Mutations in a minibinder against the Toprim domain of reverse gyrase

The surface covered by the binder combines a greasy centre with a charged and polar rim. Strands and one helix of the target supply the greasy side chains, and nearby loops supply acidic and polar ones. The target is the Toprim domain of reverse gyrase from Caldanaerobacter subterraneus subsp. tengcongensis, an enzyme that introduces positive supercoils into DNA. Nothing here was measured in a laboratory: the structures were computed, and each effect was judged by how favourably a structure prediction model rated the interface.

Target sequence: SRMIIVESPTKAQTISKFLEKSSTRRYGSLMVHESITQEGILLLTASKGHLYDLETKTGLHGVEINDGRFIPYYNSIKRCSSCGAQFTDELPRCPYCNSDKIDDKKKILEALRDIAMEVDEVIIATDPDVEGEKIGWDISQYIKPVNKNVQRIEMHEI

Starting binder, a minibinder of 85 residues: QKKKKLSAEEWGALVGFAYIVMERDVPDEIKELLKKLVKVVTNNLDYEKGIEIVKEIKERLKKLGIPDEYIDSEARRLEKILKNN

Backbone model:
């Protein structure tokens, strides 16, 4: 079995339309398209855009200087469900409206890792631009501890 | 020699070609050819038939006047990969 990860849910939906015996299932916060092939199950899903960014309240915009070296602090992107603000710091409440209704993109990464434990190969097929390469790198680093068979493939050129 | 599964490169080329064709808002007959292409390559592992379907899609798209510079590039990549298995 294999998982293919593309950059957006729209792209995953388009691809699913020509897969044989395709069905859709939810894995935590992810919508996953399943297709039955002669080699087994193919899973197709999306990262839903950027997953990580620098923290904003640690050091100077997520960077500390220690002994002449820059130390970046990265974290998963959060979104406040009440006001729509995005932030990366681990905070109990939204820093803009004080709501406790926070959606954390770490849930996407956790779902991807859970699936990665069950498949033989993970194929990262995000776009071959700066954003897509960053998304692919973030996913591969998060998955590597549970699946060493991760490959980066370009799907098309523009 | 009989293969039992597609490589990651074969999957990428197949899905990439189908995706870029679908982005052109093609008529249903092309969409059905894409579904047939995927089935023939992934289920039957019949790469010669797959190449035939790719060529048919290219020919029909030319008759429809749809720009094919990017489609031709993806089609050549897919055909090369299917021939080399």
């Amino acid at each position: 079995s294999r998982m293919i990860i593309v950059e957006s849910p729209t792209k995953a939906q388009t691809i699913s339309k020509f897969l044989e015996k395709s069905s859709t299932r939810r894995y935590g916060s992810l919508m996953v398209h399943e297709s039955i092939t002669q080699e087994g199950i193919l899973l197709l899903t999306a990262s839903k855009g950027h997953l990580y960014d620098l923290e904003t309240k640690t050091g100077l915009h997520g960077v500390e200087i220690n002994d002449g070296r820059f130390i970046p602090y990265y974290n998963s992107i959060k979104r406040c469900s009440s006001c729509g603000a995005q932030f990366t710091d681990e905070l109990p409440r939204c820093p803009y409206c004080n709501s406790d209704k926070i959606d954390d993109k770490k849930k996407i990464l956790e779902a991807l890792r859970d699936i990665a434990m069950e498949v033989d190969e993970v194929i990262i097929a995000t776009d071959p631009d700066v954003e897509g390469e960053k998304i692919g790198w973030d996913i591969s680093q998060y998955i590597k501890p549970v699946n060493k068979n991760v490959q980066r493939i370009e799907m098309h050129e523009i | 020699q009989k293969k039992k599964k597609l490589s990651a490169e074969e999957w990428g080329a197949l899905v990439g070609f189908a995706y870029i064709v679908m982005e052109r808002d093609v008529p249903d007959e092309i969409k059905e050819l894409l579904k047939k292409l995927v089935k023939v390559v992934t289920n039957n592992l019949d790469y010669e038939k797959g190449i035939e379907i790719v060529k048919e899609i290219k020919e029909r798209l030319k008759k429809l006047g749809i720009p094919d510079e990017y489609i031709d590039s993806e089609a050549r990549r897919l055909e090369k990969i299917l021939k080399n298995n």

On the target, Ile4, Leu42, Ile123 and Ile153 lie in strands, while Lys11, Thr14, Ile15 and Phe18 lie in a helix. Arg2, Glu20, Glu39 and Glu157 add charge. The starting binder met this surface mainly with helices 1 and 2, helped by the loop before helix 1 and by helix 4. Each trial below was made on the best design so far and compared with it.

Trial 1 tested L6H, in the loop before helix 1, and was predicted to leave the stability of the complex about the same. Leu6 had used its backbone to hydrogen-bond the target's Arg2 and Glu39. His6 kept both bonds and added one from its side chain to Glu39, while the binder's Lys5 lost its packing there. The backbone bonds probably made the side chain less important. The mutation was not carried forward.

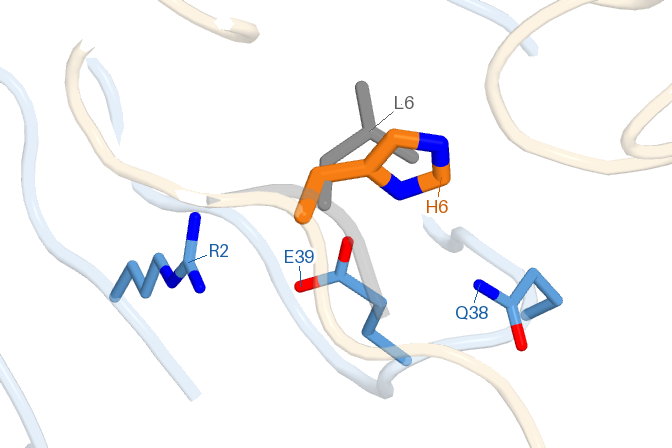
L6H in close-up, with the old side chain in gray, the new one in orange and the target's Arg2, Gln38 and Glu39 in blue. The close-ups each come from a single predicted structure, whose polar contacts are dashed; the text goes by what most predictions agree on, which may be fewer bonds.

Trial 2 tested N44E, near the end of helix 2, and was predicted to stabilize the complex. Neither Asn44 nor Glu44 had a steady contact with the target. The binder's Arg77 gained a side-chain hydrogen bond to the backbone of Glu154, but the same bond had appeared in trial 1 without benefit, so the contacts do not explain the gain. N44E became part of the best design so far.

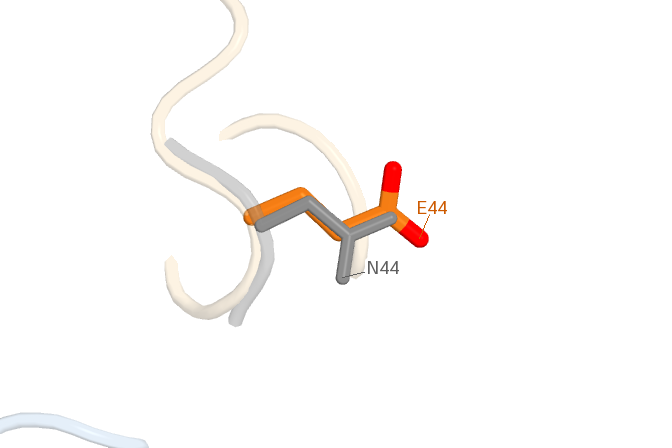
N44E in close-up, where no target residue is close enough to be drawn.

Trial 3 combined W11E in helix 1 with K39H and T42Y in helix 2, and was predicted to destabilize the complex strongly. Trp11 had packed on the target's Thr37 and Leu42 and hydrogen-bonded Glu39; Lys39 had lain against Glu20, and Thr42 had only grazed Gln38. The model could not place the variant with confidence, so its new contacts cannot be read. Tyr is much bulkier than Thr and may have fitted poorly at position 42, but the trial cannot separate the three. The best design so far stood.

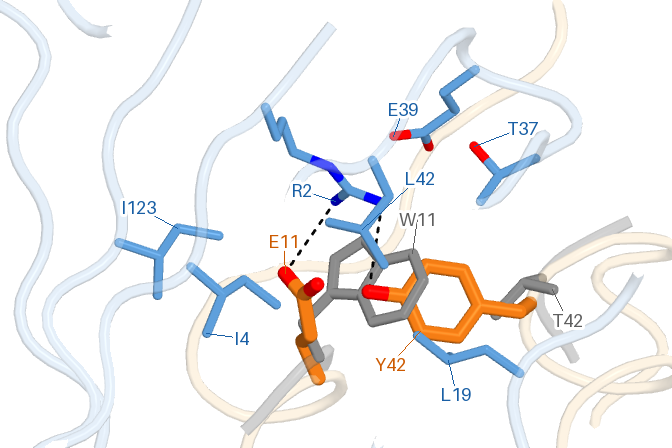
W11E and T42Y in close-up, with the target's Arg2, Ile4, Leu19, Thr37, Glu39, Leu42 and Ile123.

Trial 4 combined K4H, N43H and R77Y, and a large destabilization of the complex was predicted. Lys4, in the first loop, had hydrogen-bonded the target's Gln38 through its backbone. Asn43, in helix 2, had reached the backbone of Gln38 with its side chain, and Arg77, in helix 4, had done the same to Glu154. No trustworthy arrangement replaced these contacts. R77Y removed a positive charge from an acidic part of the target, a possible cost, though the blame cannot be divided. None of the three was kept.

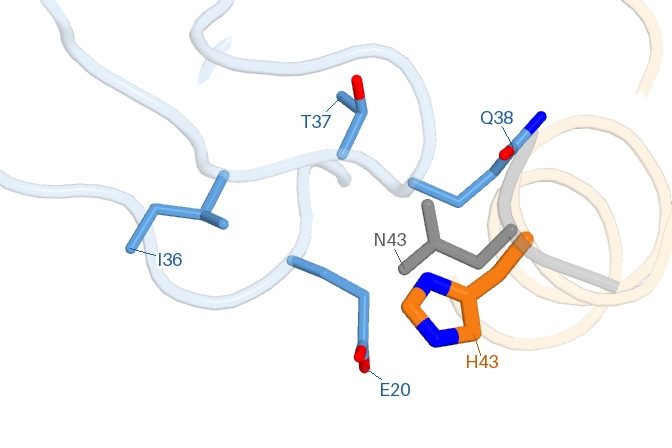
N43H in close-up, with the target's Glu20, Ile36, Thr37 and Gln38.

Trial 5 tested V15F, in the middle of helix 1, with no clear change in stability predicted. Val15 had packed on the target's Ile15, Phe18 and Met155. Phe15 kept the first two, lost Met155 and reached Ile4, Leu19 and Leu42, while the binder's Trp11 lost its hydrogen bond to Glu39. The wider greasy contact may have been offset by these losses. The design kept Val15.

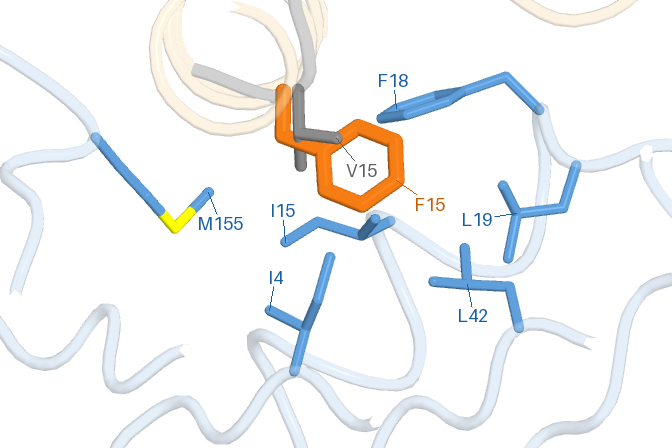
V15F in close-up, with the target's Ile4, Ile15, Phe18, Leu19, Leu42 and Met155.

Trial 6 paired Y19A in helix 1 with L45H in the loop after helix 2, and was predicted to destabilize the complex strongly. Tyr19 had packed on the target's Lys11, Thr14 and Ile15, and Leu45 on Gln38. The variant's pose was too uncertain to show what followed. Ala is probably too small to cover what Tyr19 covered, but L45H may have contributed. Both mutations were dropped.

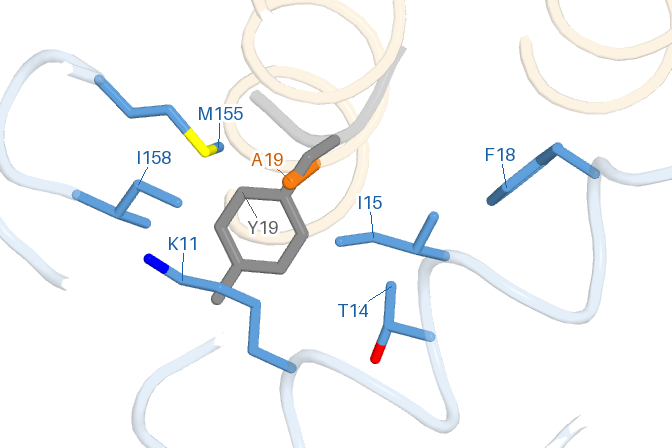
Y19A in close-up, with the target's Lys11, Thr14, Ile15, Phe18, Met155 and Ile158.

Trial 7 paired A18V in helix 1 with E32D in helix 2, and was predicted to stabilize the complex. Position 18 packed on the target's Phe18 before and after, while position 32 had no steady contact in either form. The binder's Lys31 and Leu34 now also met Phe18, although Lys4 and Trp11 each lost a hydrogen bond. The larger Val may have filled space beside Phe18 better, but the pair was not separated. Both mutations entered the best design so far.

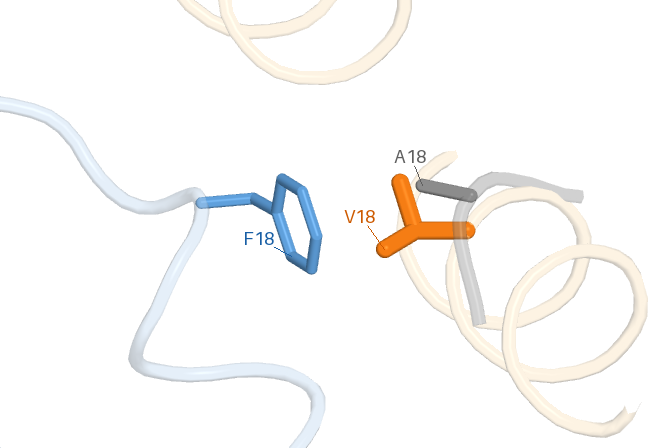
A18V in close-up, with the target's Phe18.

Trial 8 combined L6F, Y19N and L34K, and the complex was predicted to be strongly destabilized. Leu6 had held Arg2 and Glu39 through its backbone, Tyr19 had covered Lys11, Thr14 and Ile15, and Leu34, in helix 2, had packed on Phe18. The model settled on no reliable pose for the variant. Small, polar Asn would be expected to cover Ile15 less well than Tyr, but the other two changes could also have mattered. The previous design was retained.

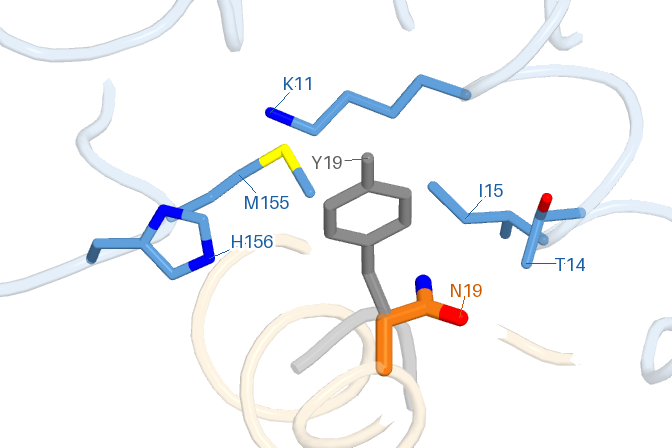
Y19N in close-up, with the variant laid onto the earlier design's pose, beside the target's Lys11, Thr14, Ile15, Met155 and His156.

Trial 9 tested T42L alone, near the end of helix 2, and was predicted to destabilize the complex strongly. Thr42 had packed on the target's Thr37 and shared a backbone-to-backbone hydrogen bond with Gln38. The binder's Leu42 kept the packing but lost the bond. Elsewhere, Leu6 lost its backbone bond to Glu39, and Tyr19 its contact with Ile15. The bulkier side chain may have disturbed the fit. Thr42 stayed.

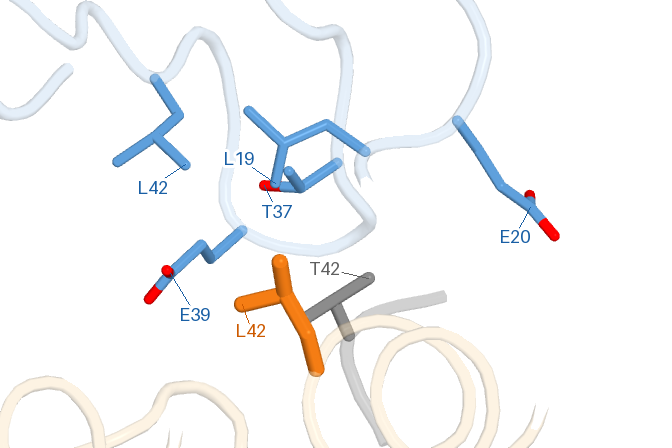
T42L in close-up, with the target's Leu19, Glu20, Thr37, Glu39 and Leu42.

Trial 10 combined K5P in the first loop with I20V in helix 1 and K83E in helix 4, and was predicted to leave stability about the same. Pro5 packed on the target's Glu39 as Lys5 had, and positions 20 and 83 made no steady contact before or after. Trp11 gained packing on Arg2, while Leu6 lost its backbone bond to Glu39. The charge of Lys5 therefore seemed dispensable in this combination. Nothing was carried forward.

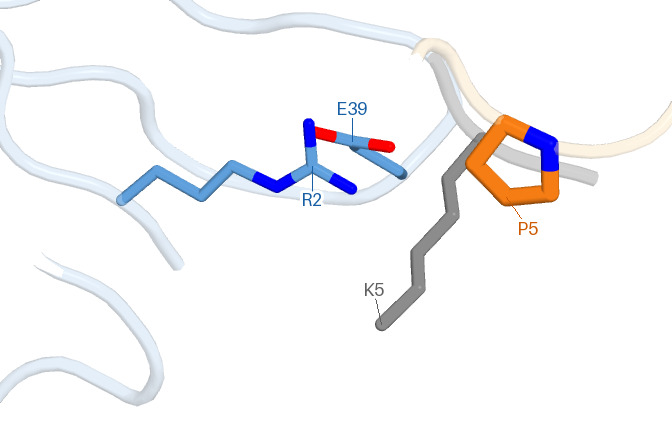
K5P in close-up, with the target's Arg2 and Glu39.

Trial 11 combined G12V and V15F in helix 1 with L45W in the loop after helix 2, and was predicted to stabilize the complex. Gly12 had scarcely met the target, whereas Val12 packed on Ala125, Ile153 and Met155. Val15 had packed on Ile15 alone; Phe15 also reached Ile4, Leu19, Leu42, Leu44 and Met155. Trp45 stayed on Gln38, as Leu45 had. Thr42 lost its contacts with Thr37 and Gln38. More greasy surface buried along helix 1 is a likely reason, although no single mutation can claim the gain. All three were carried forward.

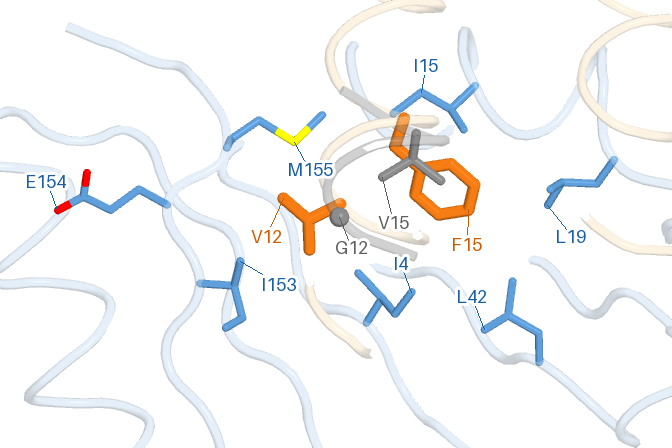
V15F and G12V in close-up, with the target's Ile4, Ile15, Leu19, Leu42, Ile153, Glu154 and Met155.

Trial 12 combined W11E, M22A and K39R, and little change in stability was predicted. Trp11 had packed on the target's Ile4, Thr37, Glu39 and Leu42 and hydrogen-bonded Glu39. Glu11 kept only Ile4 and formed a salt bridge with Arg2, though it also sat near the like-charged Glu39. Ala22 kept Phe18 but lost Thr14, and Arg39 stayed on Glu20. The new salt bridge may have made up for the lost packing. The best design so far was unchanged.

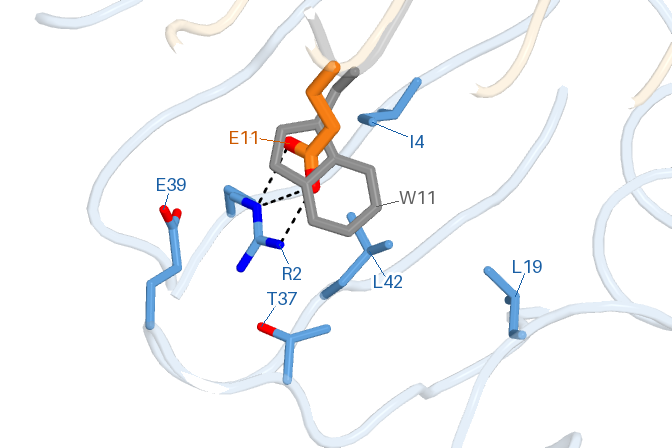
W11E in close-up, with the target's Arg2, Ile4, Leu19, Thr37, Glu39 and Leu42.

Trial 13 combined K39R, V40A and T42L, all in helix 2, and was predicted to destabilize the complex. Arg39 kept its packing on the target's Glu20 and added a salt bridge. Position 40 touched nothing steadily in either form. Thr42 had no steady contact in this design, and the binder's Leu42 only brushed Leu19, Thr37 and Gln38. The bulk of Leu42 may again have been the difficulty, but the contacts do not prove it. The three were set aside.

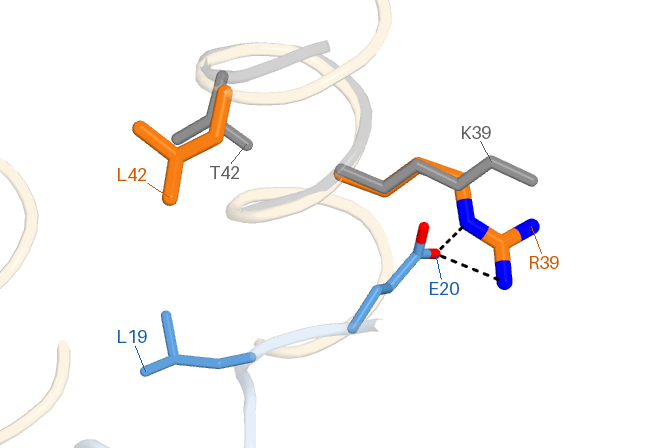
K39R and T42L in close-up, with the target's Leu19 and Glu20.

Trial 14 combined L6Q, V18I and K39H, and was predicted to leave the complex about as stable as before. Gln6 kept the backbone bonds to the target's Arg2 and Glu39, Ile18 stayed on Phe18, and His39 added a hydrogen bond to Glu20 while still packing there. Each replacement probably preserved enough of the original chemistry. The design was not updated.

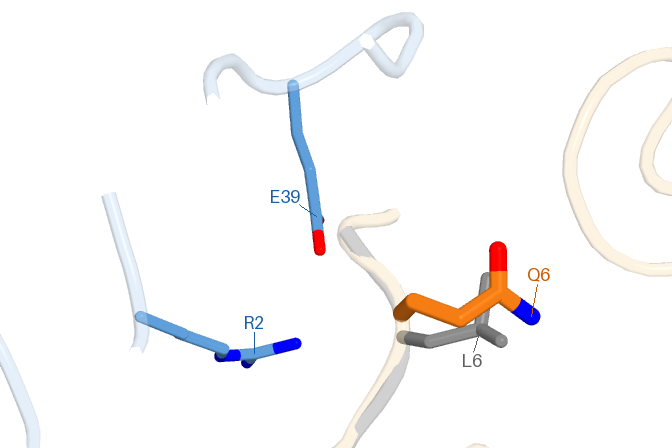
L6Q in close-up, with the target's Arg2 and Glu39.

Trial 15 combined Y19L and M22A in helix 1 with E74V in helix 4, and predicted stability was about the same. Leu19 packed on the target's Lys11, Thr14 and Ile15, just as Tyr19 had. Ala22 kept Phe18 but not Thr14. Val74 lost the hydrogen bonds that Glu74 had made to His156 and to the backbone of Glu157. Leu is large and greasy enough to cover Ile15, which may be why this change was tolerated. The earlier residues remained.

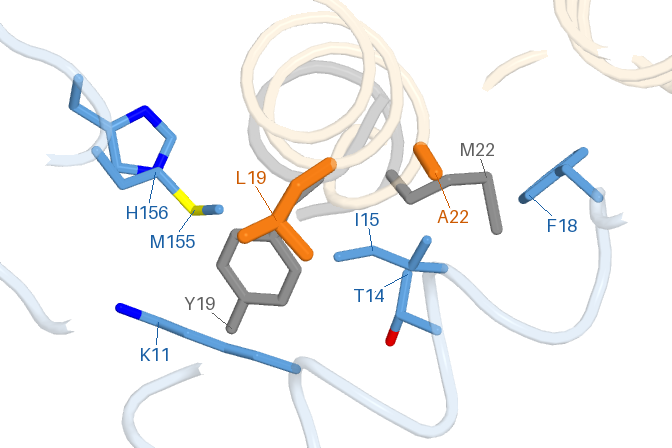
Y19L and M22A in close-up, with the target's Lys11, Thr14, Ile15, Phe18, Met155 and His156.

Trial 16 tested K39R alone, and no real change in stability was predicted. Arg39 packed on the target's Glu20 as Lys39 had, while Asn43 lost its backbone bond to Gln38. Both side chains are long and positively charged, so they probably suit acidic Glu20 similarly. Lys39 was kept.

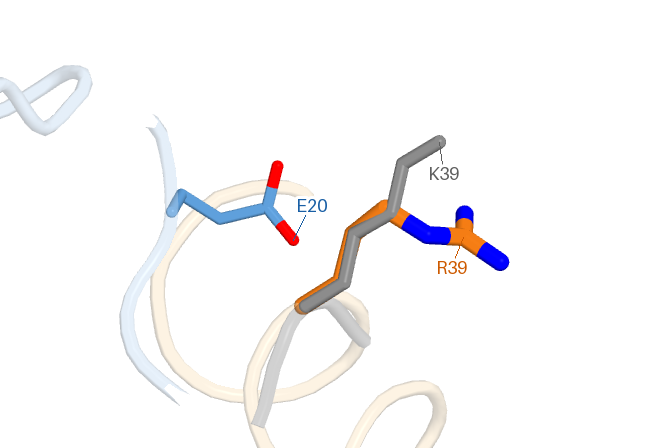
K39R in close-up, with the target's Glu20.

Trial 17 combined K31L, L34M and K35L, along helix 2, and was predicted to have little effect on stability. All three new side chains packed on the target's Phe18, as Lys31 and Leu34 had; Lys35 had only skimmed that area. Greasy side chains suit Phe18, but packing lost by Ala8, Trp11 and Met22 may have cancelled any benefit. The mutations were not adopted.

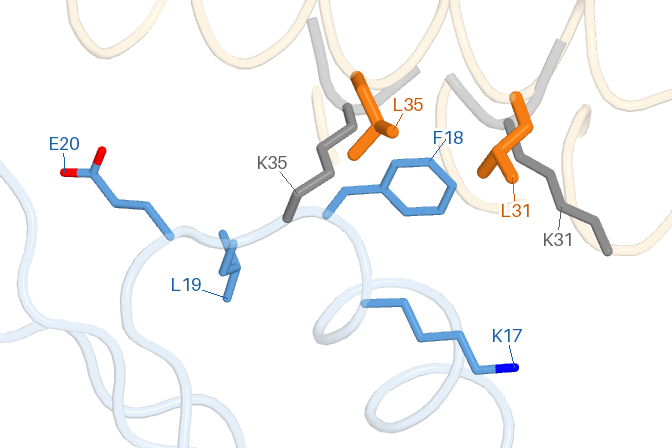
K35L and K31L in close-up, with the target's Lys17, Phe18, Leu19 and Glu20.

Trial 18 paired K39R with T42L, and was predicted to destabilize the complex. Arg39 gained a salt bridge with the target's Glu20, and Asn43 gained hydrogen bonds to Glu20 and Gln38, yet the binder's Leu42 merely skimmed Leu19 and Gln38. Since K39R alone had changed little, T42L is the likelier cause, perhaps through its bulk. The best design so far stayed in place.

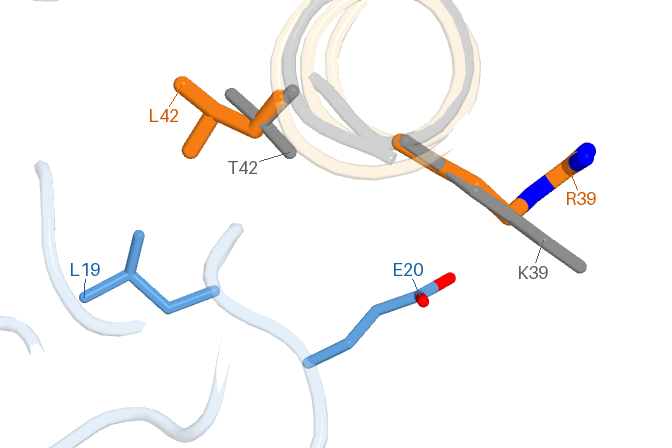
K39R and T42L in close-up, with the target's Leu19 and Glu20.

The best design overall was therefore the one from trial 11, carrying G12V, V15F, A18V, E32D, N44E and L45W. Its complex was predicted to be far more stable than that of the starting binder.

Best design: QKKKKLSAEEWVALFGFVYIVMERDVPDEIKDLLKKLVKVVTNEWDYEKGIEIVKEIKERLKKLGIPDEYIDSEARRLEKILKNN

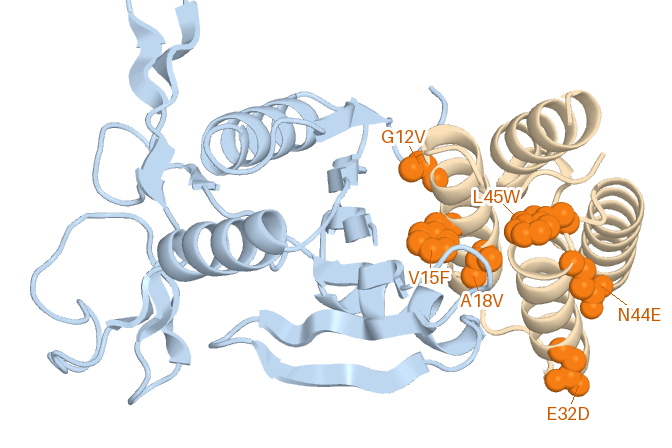
The whole final complex, with the target in pale blue, the binder in pale orange and the side chains that differ from the start as orange spheres.

The predictions favor a binder whose helix 1 lays a continuous greasy face on this target. Val12 suits Ala125, Ile153 and Met155, Phe15 suits the cluster around Ile4, Ile15 and Leu42, and Val18 suits Phe18, although each was gained alongside other mutations. Position 19 seems to need a large side chain over Ile15: Tyr served and Leu was tolerated, while Ala and Asn appeared only in combinations that failed. Trp11 makes broad contacts, but its need is unsettled, since Glu11 was tolerated in one combination and present in a failed one.

In helix 2, greasy side chains at positions 31, 34 and 35 can cover Phe18, and a long, positive residue at 39 suits Glu20. Position 42 gives the clearest warning: keep Thr and avoid bulk, since Leu was harmful alone and every combination with Leu or Tyr there also lost stability. At the rim, position 6 works mainly through its backbone and accepted His or Gln. Asn43 and Arg77 are prudent to keep for their hydrogen bonds, although their replacements were tested only together. The benefit of Glu44, which touches nothing on the target, remains unexplained.